# Shaping a minibinder against an ApeI dehydratase-like protein

The target was an ApeI dehydratase-like domain-containing protein from Pasteurellaceae.

Target sequence: MSIEQRLMQSELVQNPIWLSETQEENLQIFRAKVPLDLCYFKGHFANFPLVPGVVELQWVKEKIDAYFGKEMQMNRIDNLKFQKFLRPNDEFELTLKWEENKNRIGFQLKTEGEMCASGFVIFKNG

Starting binder sequence: SLELLLLGFLYGMPSEDDEVVKKIVKKHKDEIEEIMRRLGKAMGIDEELLELLIDFIEEQFFNN

Nothing here was measured: all structures and all effects on binding were computed predictions.

## 1. Leu7Thr + Asp46Leu + Glu48Asp

Predicted binding decreased with Leu7Thr + Asp46Leu + Glu48Asp, so the starting design remained the parent sequence. In the binder's first helix, Leu7 had rested against target Phe45, which the smaller threonine only grazed. In the loop before the third helix, Leu46 kept a backbone hydrogen bond to target Gln58 but had no charge for a salt bridge with target Lys61. Binder Asp48 still paired with that lysine. Poorer coverage of the phenylalanine was one plausible cost, but the replacements were not tested separately.

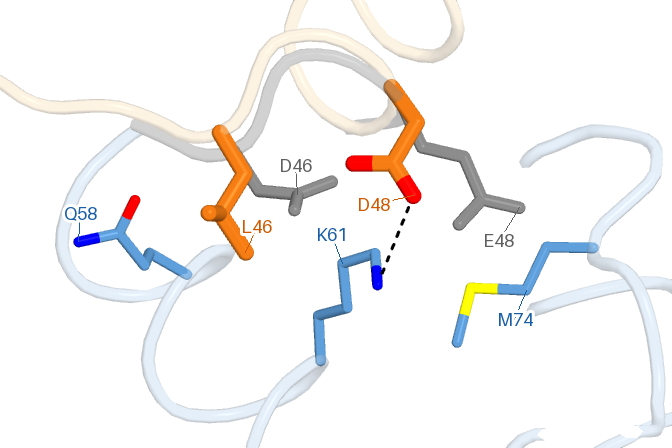
Asp46Leu + Glu48Asp beside target Gln58, Lys61 and Met74, with old side chains in gray, new ones in orange and target residues in blue. The close-ups each come from a single predicted structure, whose polar contacts are dashed; the discussion ignores those that don't recur across predictions.

## 2. Phe56Tyr

The computed verdict on Phe56Tyr was essentially unchanged binding, and the parent sequence stayed. Phe56, in the binder's third helix, had leaned on target Leu80. Tyrosine kept that contact, reached target Ile77 and Asp78, and hydrogen-bonded to the Leu80 backbone. A hydroxyl must give up water to make such a bond, which may explain why the extra contacts brought no clear benefit.

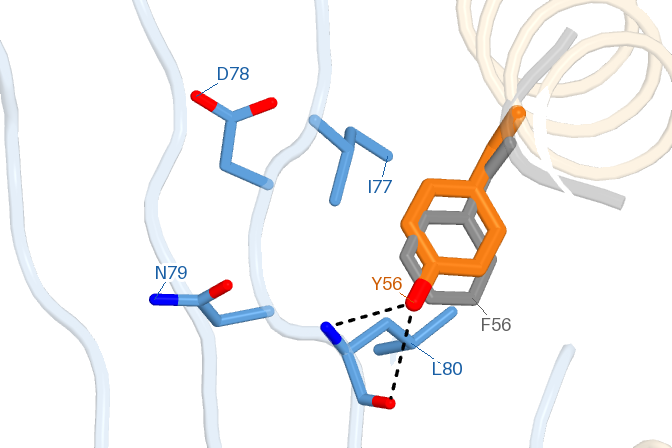
Phe56Tyr with target Ile77, Asp78, Asn79 and Leu80.

## 3. Phe56Asp

Phe56Asp left the design a weaker binder in the predictions and was dropped. Where phenylalanine had covered target Leu80, the aspartate could not be placed with confidence, so any structural explanation was tentative. A short, charged side chain was probably a poor substitute for a ring beside an oily leucine.

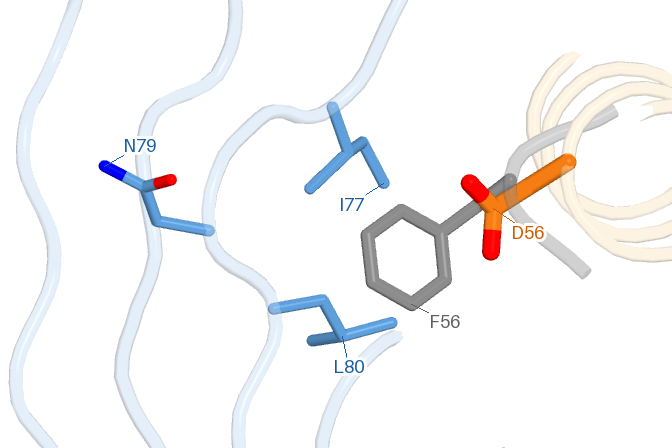
Phe56Asp near target Ile77, Asn79 and Leu80.

## 4. Ile45Tyr

Modelled binding fell with Ile45Tyr, which was also set aside. From its binder loop, Ile45 had nestled against target Val54, Val55 and Gln58. Tyrosine kept the valines but traded the glutamine for target Tyr40 and Pro52. Meanwhile, binder Met43 lost its backbone hydrogen bond to Tyr40 and its contact with Pro52. The larger ring appeared to intrude on a patch that its neighbour already served.

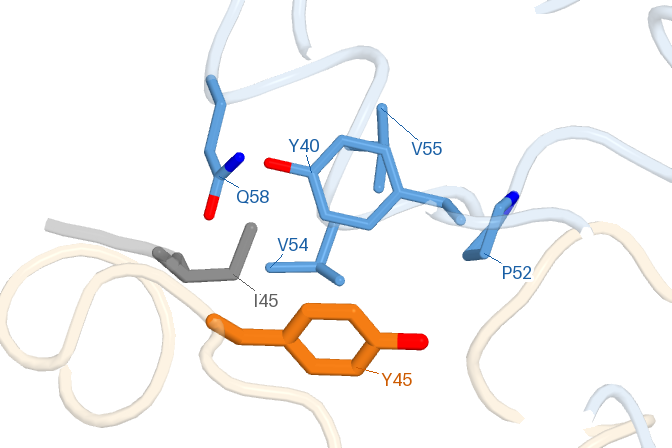
Ile45Tyr among target Tyr40, Pro52, Val54, Val55 and Gln58.

## 5. Glu48Asp + Phe56Tyr

For Glu48Asp + Phe56Tyr, the verdict was about the same predicted binding, and the pair was not adopted. Glu48, in the binder's third helix, had formed a salt bridge with target Lys61, whereas the shorter aspartate found no lasting partner this time. Binder Tyr56 repeated its contacts from trial 2. Since tyrosine alone had been neutral too, the salt bridge seemed to be worth little.

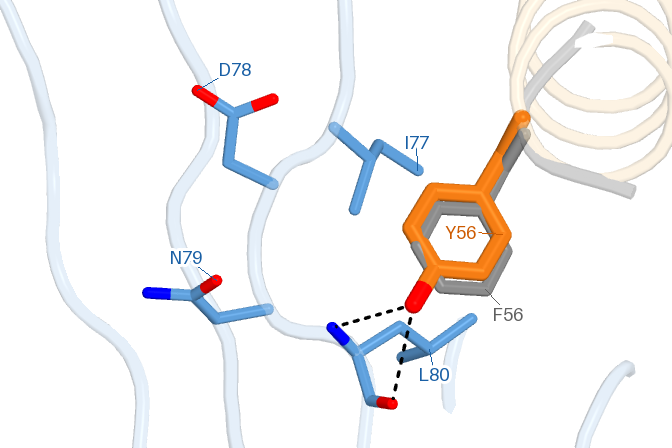
The Phe56Tyr replacement from this pair, beside target Ile77, Asp78, Asn79 and Leu80.

## 6. Glu47Lys + Phe56Tyr + Phe62Val

Glu47Lys + Phe56Tyr + Phe62Val produced a stronger predicted binder, which became the parent sequence. All three sat in the binder's third helix. Tyr56 again lay against target Ile77, Asp78 and Leu80 and bonded to the Leu80 backbone, while positions 47 and 62 had no stable contact with the target before or after.

Phe56Tyr had not helped on its own, so the gain apparently needed at least one of the other replacements. Altered surface charge or helix packing may have mattered, but the contacts did not explain it.

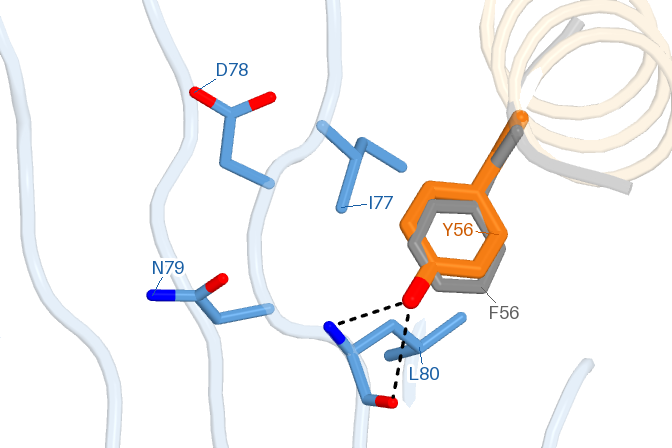
The Phe56Tyr replacement from this trio, with target Ile77, Asp78, Asn79 and Leu80.

## 7. Tyr11Val + Gly44Gln + Tyr56Ile

Predicted binding dropped sharply with Tyr11Val + Gly44Gln + Tyr56Ile, and none was kept. Tyr11, in the binder's first helix, had touched target Phe45, Leu50, Pro52 and Phe85 while its backbone bonded to that of target Gly53. Valine lost both Phe45 and the hydrogen bond. Binder Ile56 merely brushed target Ile77 and Leu80, without tyrosine's bond to the backbone.

In the binder loop, Gln44 made hydrogen bonds to target Gln14 and Gln58, which glycine had hardly touched. Swapping two broad rings for short, branched side chains probably outweighed these additions, although losing a flexible glycine could also have hurt.

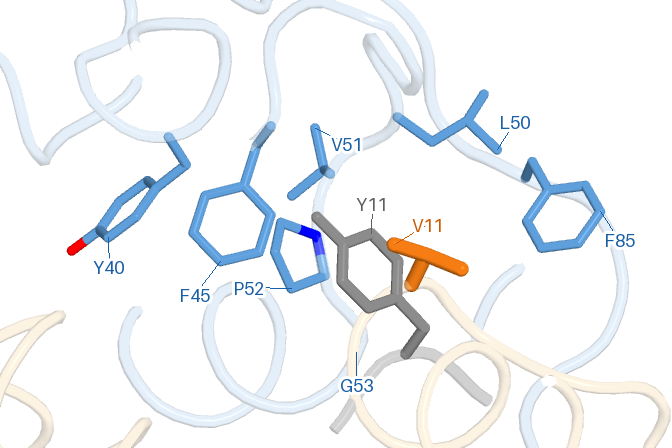
Tyr11Val with surrounding target residues, including Phe45, Leu50, Pro52, Gly53 and Phe85.

## 8. Leu7Tyr + Tyr56Trp

The modelled verdict on Leu7Tyr + Tyr56Trp was little change in binding, so the parent sequence stood. Binder Tyr7 only skimmed target Phe45, where leucine had made firm contact. Binder Trp56 still covered target Leu80 but gave up the hydrogen bond and the contacts with target Ile77 and Asp78. This suggested that a ring over Leu80 mattered more than tyrosine's extra interactions, and that looser contact at position 7 was not always costly.

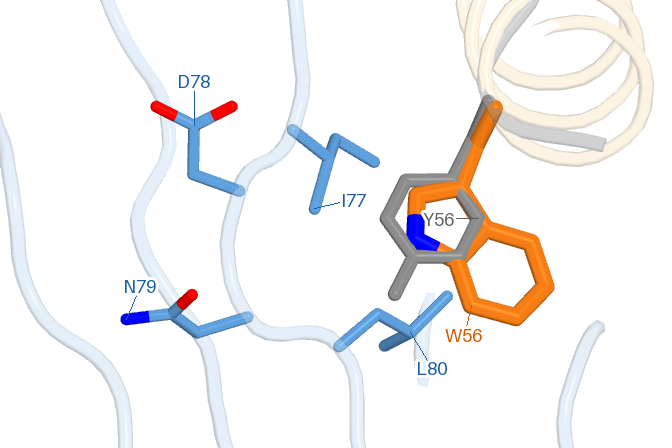
Tyr56Trp alongside target Ile77, Asp78, Asn79 and Leu80.

## 9. Met43Trp + Tyr56Met

Met43Trp + Tyr56Met left a binder expected to be weaker, and both were discarded. In the binder's second helix, Trp43 preserved methionine's contacts with target Tyr40, Pro52 and Val54 and added a backbone hydrogen bond to target Gln14. Binder Met56 touched target Ile77 and Leu80 but lost Asp78 and the bond to the Leu80 backbone. Elsewhere, binder Leu49 and Leu52 slipped off target Lys61 and Asn75, respectively. Either the bulk at 43 or the missing ring at 56 could have been responsible.

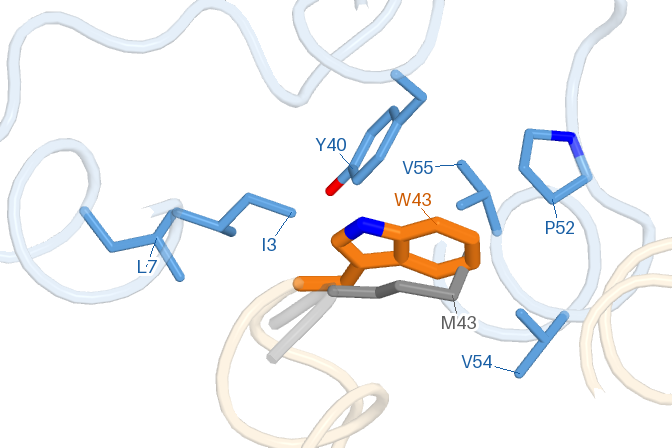
Met43Trp with nearby target residues, including Tyr40, Pro52, Val54 and Val55.

## 10. Asp46Asn + Glu48Asn

There was no clear change in computed binding with Asp46Asn + Glu48Asn, and the parent sequence was retained. Both binder acids had formed salt bridges with target Lys61, and the neutral amides removed them. Asn46 still lay against the lysine and kept its backbone bond to target Gln58, while Asn48 only grazed target Glu71. The charge pairs looked dispensable, as they often are where water competes for them.

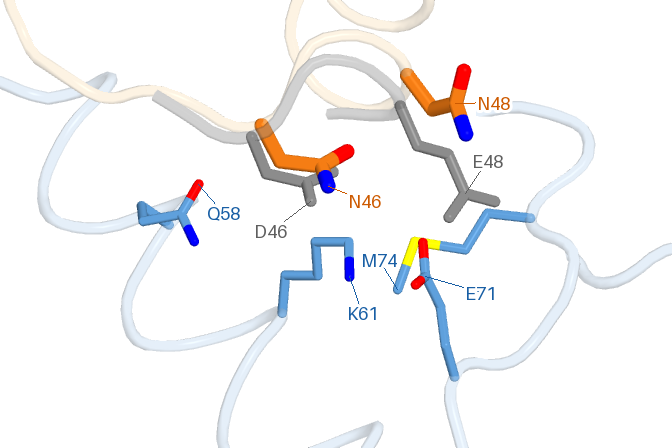
Asp46Asn + Glu48Asn near target Gln58, Lys61, Glu71 and Met74.

## 11. Glu33Phe

The verdict on Glu33Phe was improved predicted binding, and it joined the parent sequence. Neither side chain at this site in the binder's second helix made a persistent contact with the target, so the interface offered no explanation. An indirect effect on the binder's own fold was one possibility.

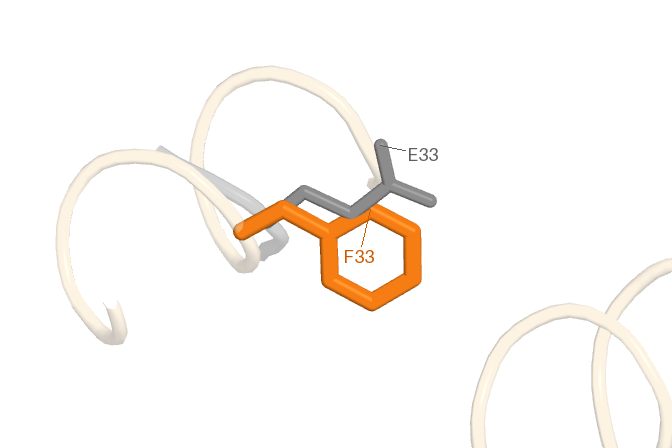
Glu33Phe on the binder, with no target residue close enough to be drawn.

## 12. Leu6Ala + Leu53Phe

Leu6Ala + Leu53Phe made the design a far stronger predicted binder, and both were carried forward. In the binder's third helix, Leu53 had reached only target Val54. Phenylalanine spanned target Val54, Leu57, Leu80 and Phe82, a hydrophobic patch well suited to a large, flat ring. Binder Met13 also gained contact with target Leu80, and binder Tyr56 with target Asn79, while the salt bridges to target Lys61 disappeared.

Filling that patch was the most visible explanation. However, position 6 in the first helix changed too, and although it made no steady target contact in either form, its share could not be separated.

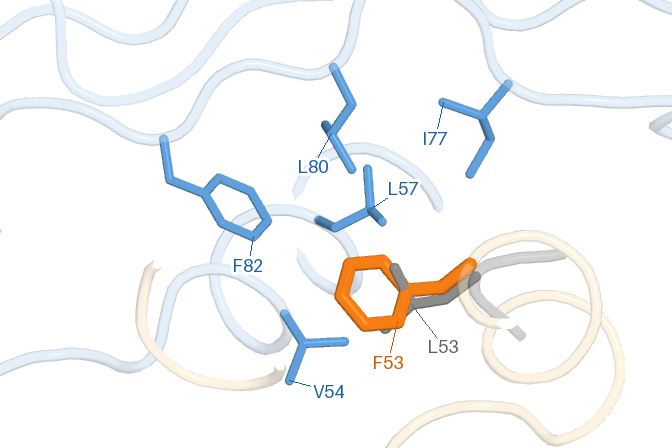
Leu53Phe among target Val54, Leu57, Ile77, Leu80 and Phe82.

## 13. Ile45Thr + Phe53Ile + Tyr56Lys

Modelled binding decreased with Ile45Thr + Phe53Ile + Tyr56Lys, so the set was rejected. Binder Thr45 made only glancing contact with target Val54 and Gln58. Binder Ile53 held target Val54 and Leu57 but fell short of Leu80 and Phe82. Binder Lys56 lost tyrosine's hydrogen bond and scarcely touched the target stretch from Ile77 to Leu80. Each replacement thinned the packing, and any of them may have contributed.

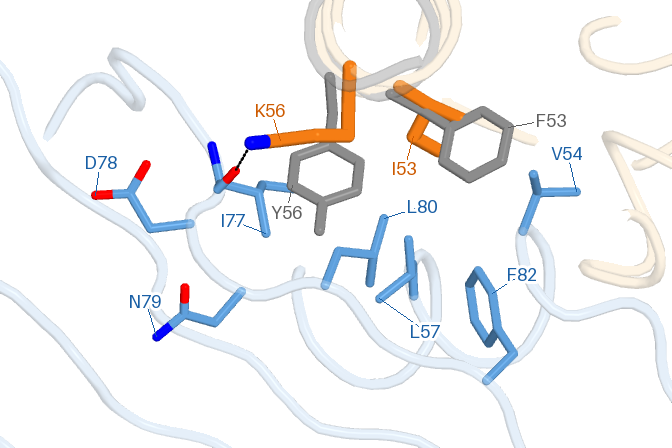
Phe53Ile + Tyr56Lys with target Val54, Leu57, Ile77 through Leu80, and Phe82.

## 14. Ile45Phe + Asp46Trp

The computed verdict on Ile45Phe + Asp46Trp was greatly reduced binding, leaving the parent sequence in place. Like tyrosine in trial 4, the binder's new Phe45 left target Gln58 for Tyr40 and Pro52. Binder Trp46 kept the backbone bond to Gln58 and lay against both that residue and target Lys61. The binder's first helix was affected too, with Leu10 losing its packing against target Val54 and Tyr11 losing target Phe85. Adjacent rings in the loop may have changed how the whole binder sat.

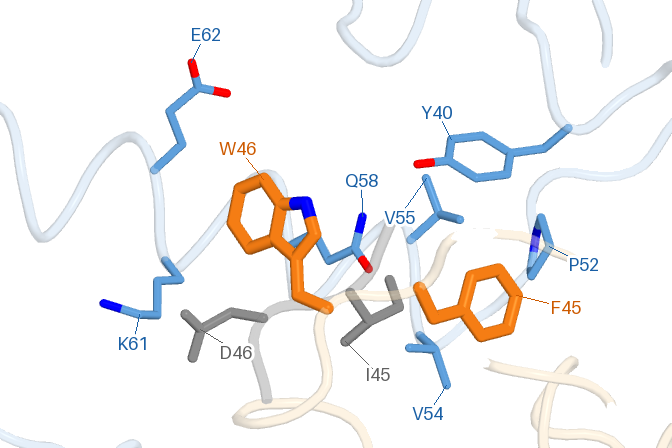
Ile45Phe + Asp46Trp with target residues including Tyr40, Pro52, Val54, Val55, Gln58 and Lys61.

## 15. Leu10His + Glu48Lys + Phe53Tyr

Leu10His + Glu48Lys + Phe53Tyr gave a binder predicted to be about equally good, and the set was not adopted. In the binder's first helix, His10 kept leucine's packing against target Val54 and its main-chain hydrogen bonds to target Gly53 and Val54, which need no particular side chain. Binder Tyr53 covered the same patch as phenylalanine. Binder Lys48 settled against target Met74, whereas glutamate had just brushed target Gln73. The main interactions survived, which probably accounted for the tie.

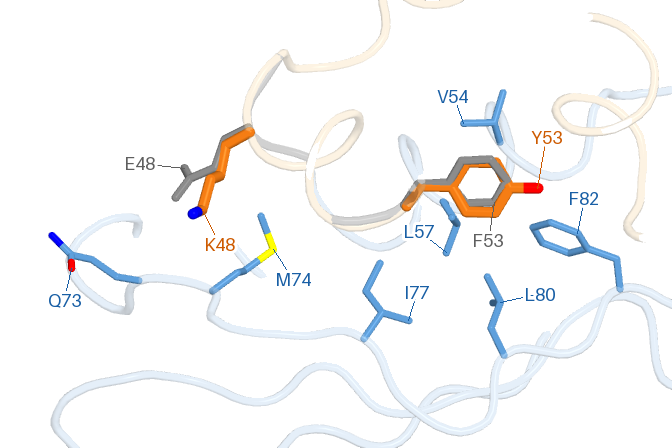
Glu48Lys + Phe53Tyr with target residues including Val54, Leu57, Gln73, Met74, Leu80 and Phe82.

## 16. Met13Leu

Predicted binding hardly changed with Met13Leu, so methionine stayed. From the loop after the binder's first helix, both side chains rested on target Leu80 and Phe82. One medium-sized hydrophobic residue seemed to serve as well as the other.

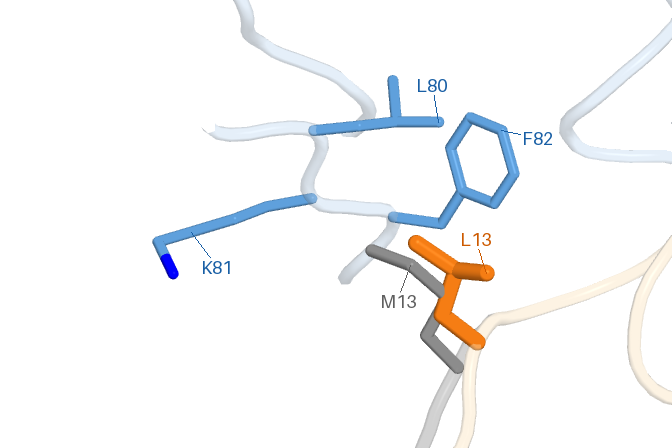
Met13Leu beside target Leu80, Lys81 and Phe82.

## The resulting design and what the target wanted

The best design came from trial 12 and was predicted to bind far better than the start. It carried Leu6Ala + Glu33Phe + Glu47Lys + Leu53Phe + Phe56Tyr + Phe62Val.

Final binder sequence: SLELLALGFLYGMPSEDDEVVKKIVKKHKDEIFEIMRRLGKAMGIDKELLELFIDYIEEQFVNN

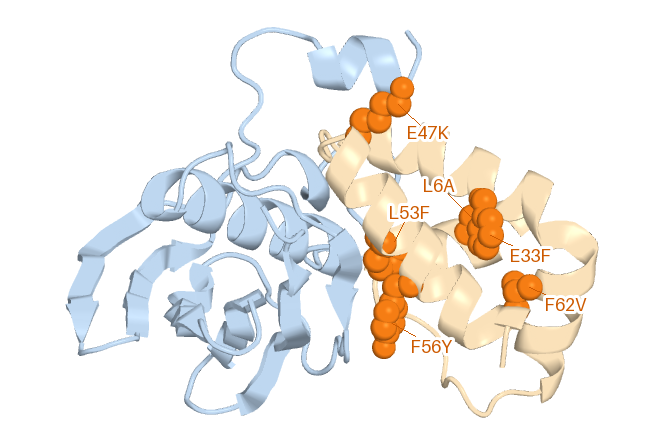
The whole final complex, with the target in pale blue, the binder in pale orange and side chains that differ from the start as orange spheres.

The predictions favored a largely hydrophobic interface held in register by backbone hydrogen bonds. Binder Leu10 and Tyr11 bonded to the target main chain around Gly53 and Val54, while the backbones of binder Met43 and Asp46 bonded to target Tyr40 and Gln58, respectively. Around them, binder Leu7, Tyr11, Met13, Met43, Leu49 and Leu52 supplied nonpolar surface.

The favored designs had aromatic rings at binder positions 53 and 56: phenylalanine or tyrosine at 53 to span target Val54, Leu57, Leu80 and Phe82, and phenylalanine, tyrosine or tryptophan at 56 to cover Leu80. Binder position 45 did best with a compact isoleucine against target Val54 and Val55. Salt bridges to target Lys61 appeared optional, whereas a position outside the interface, such as binder residue 33, could matter.

The predictions argued most directly against aspartate at binder position 56 and a bulky ring at 45. With less certainty, because the replacements came in groups, they also disfavored tryptophan at 43 or 46 and the removal of the rings at 11, 53 and 56.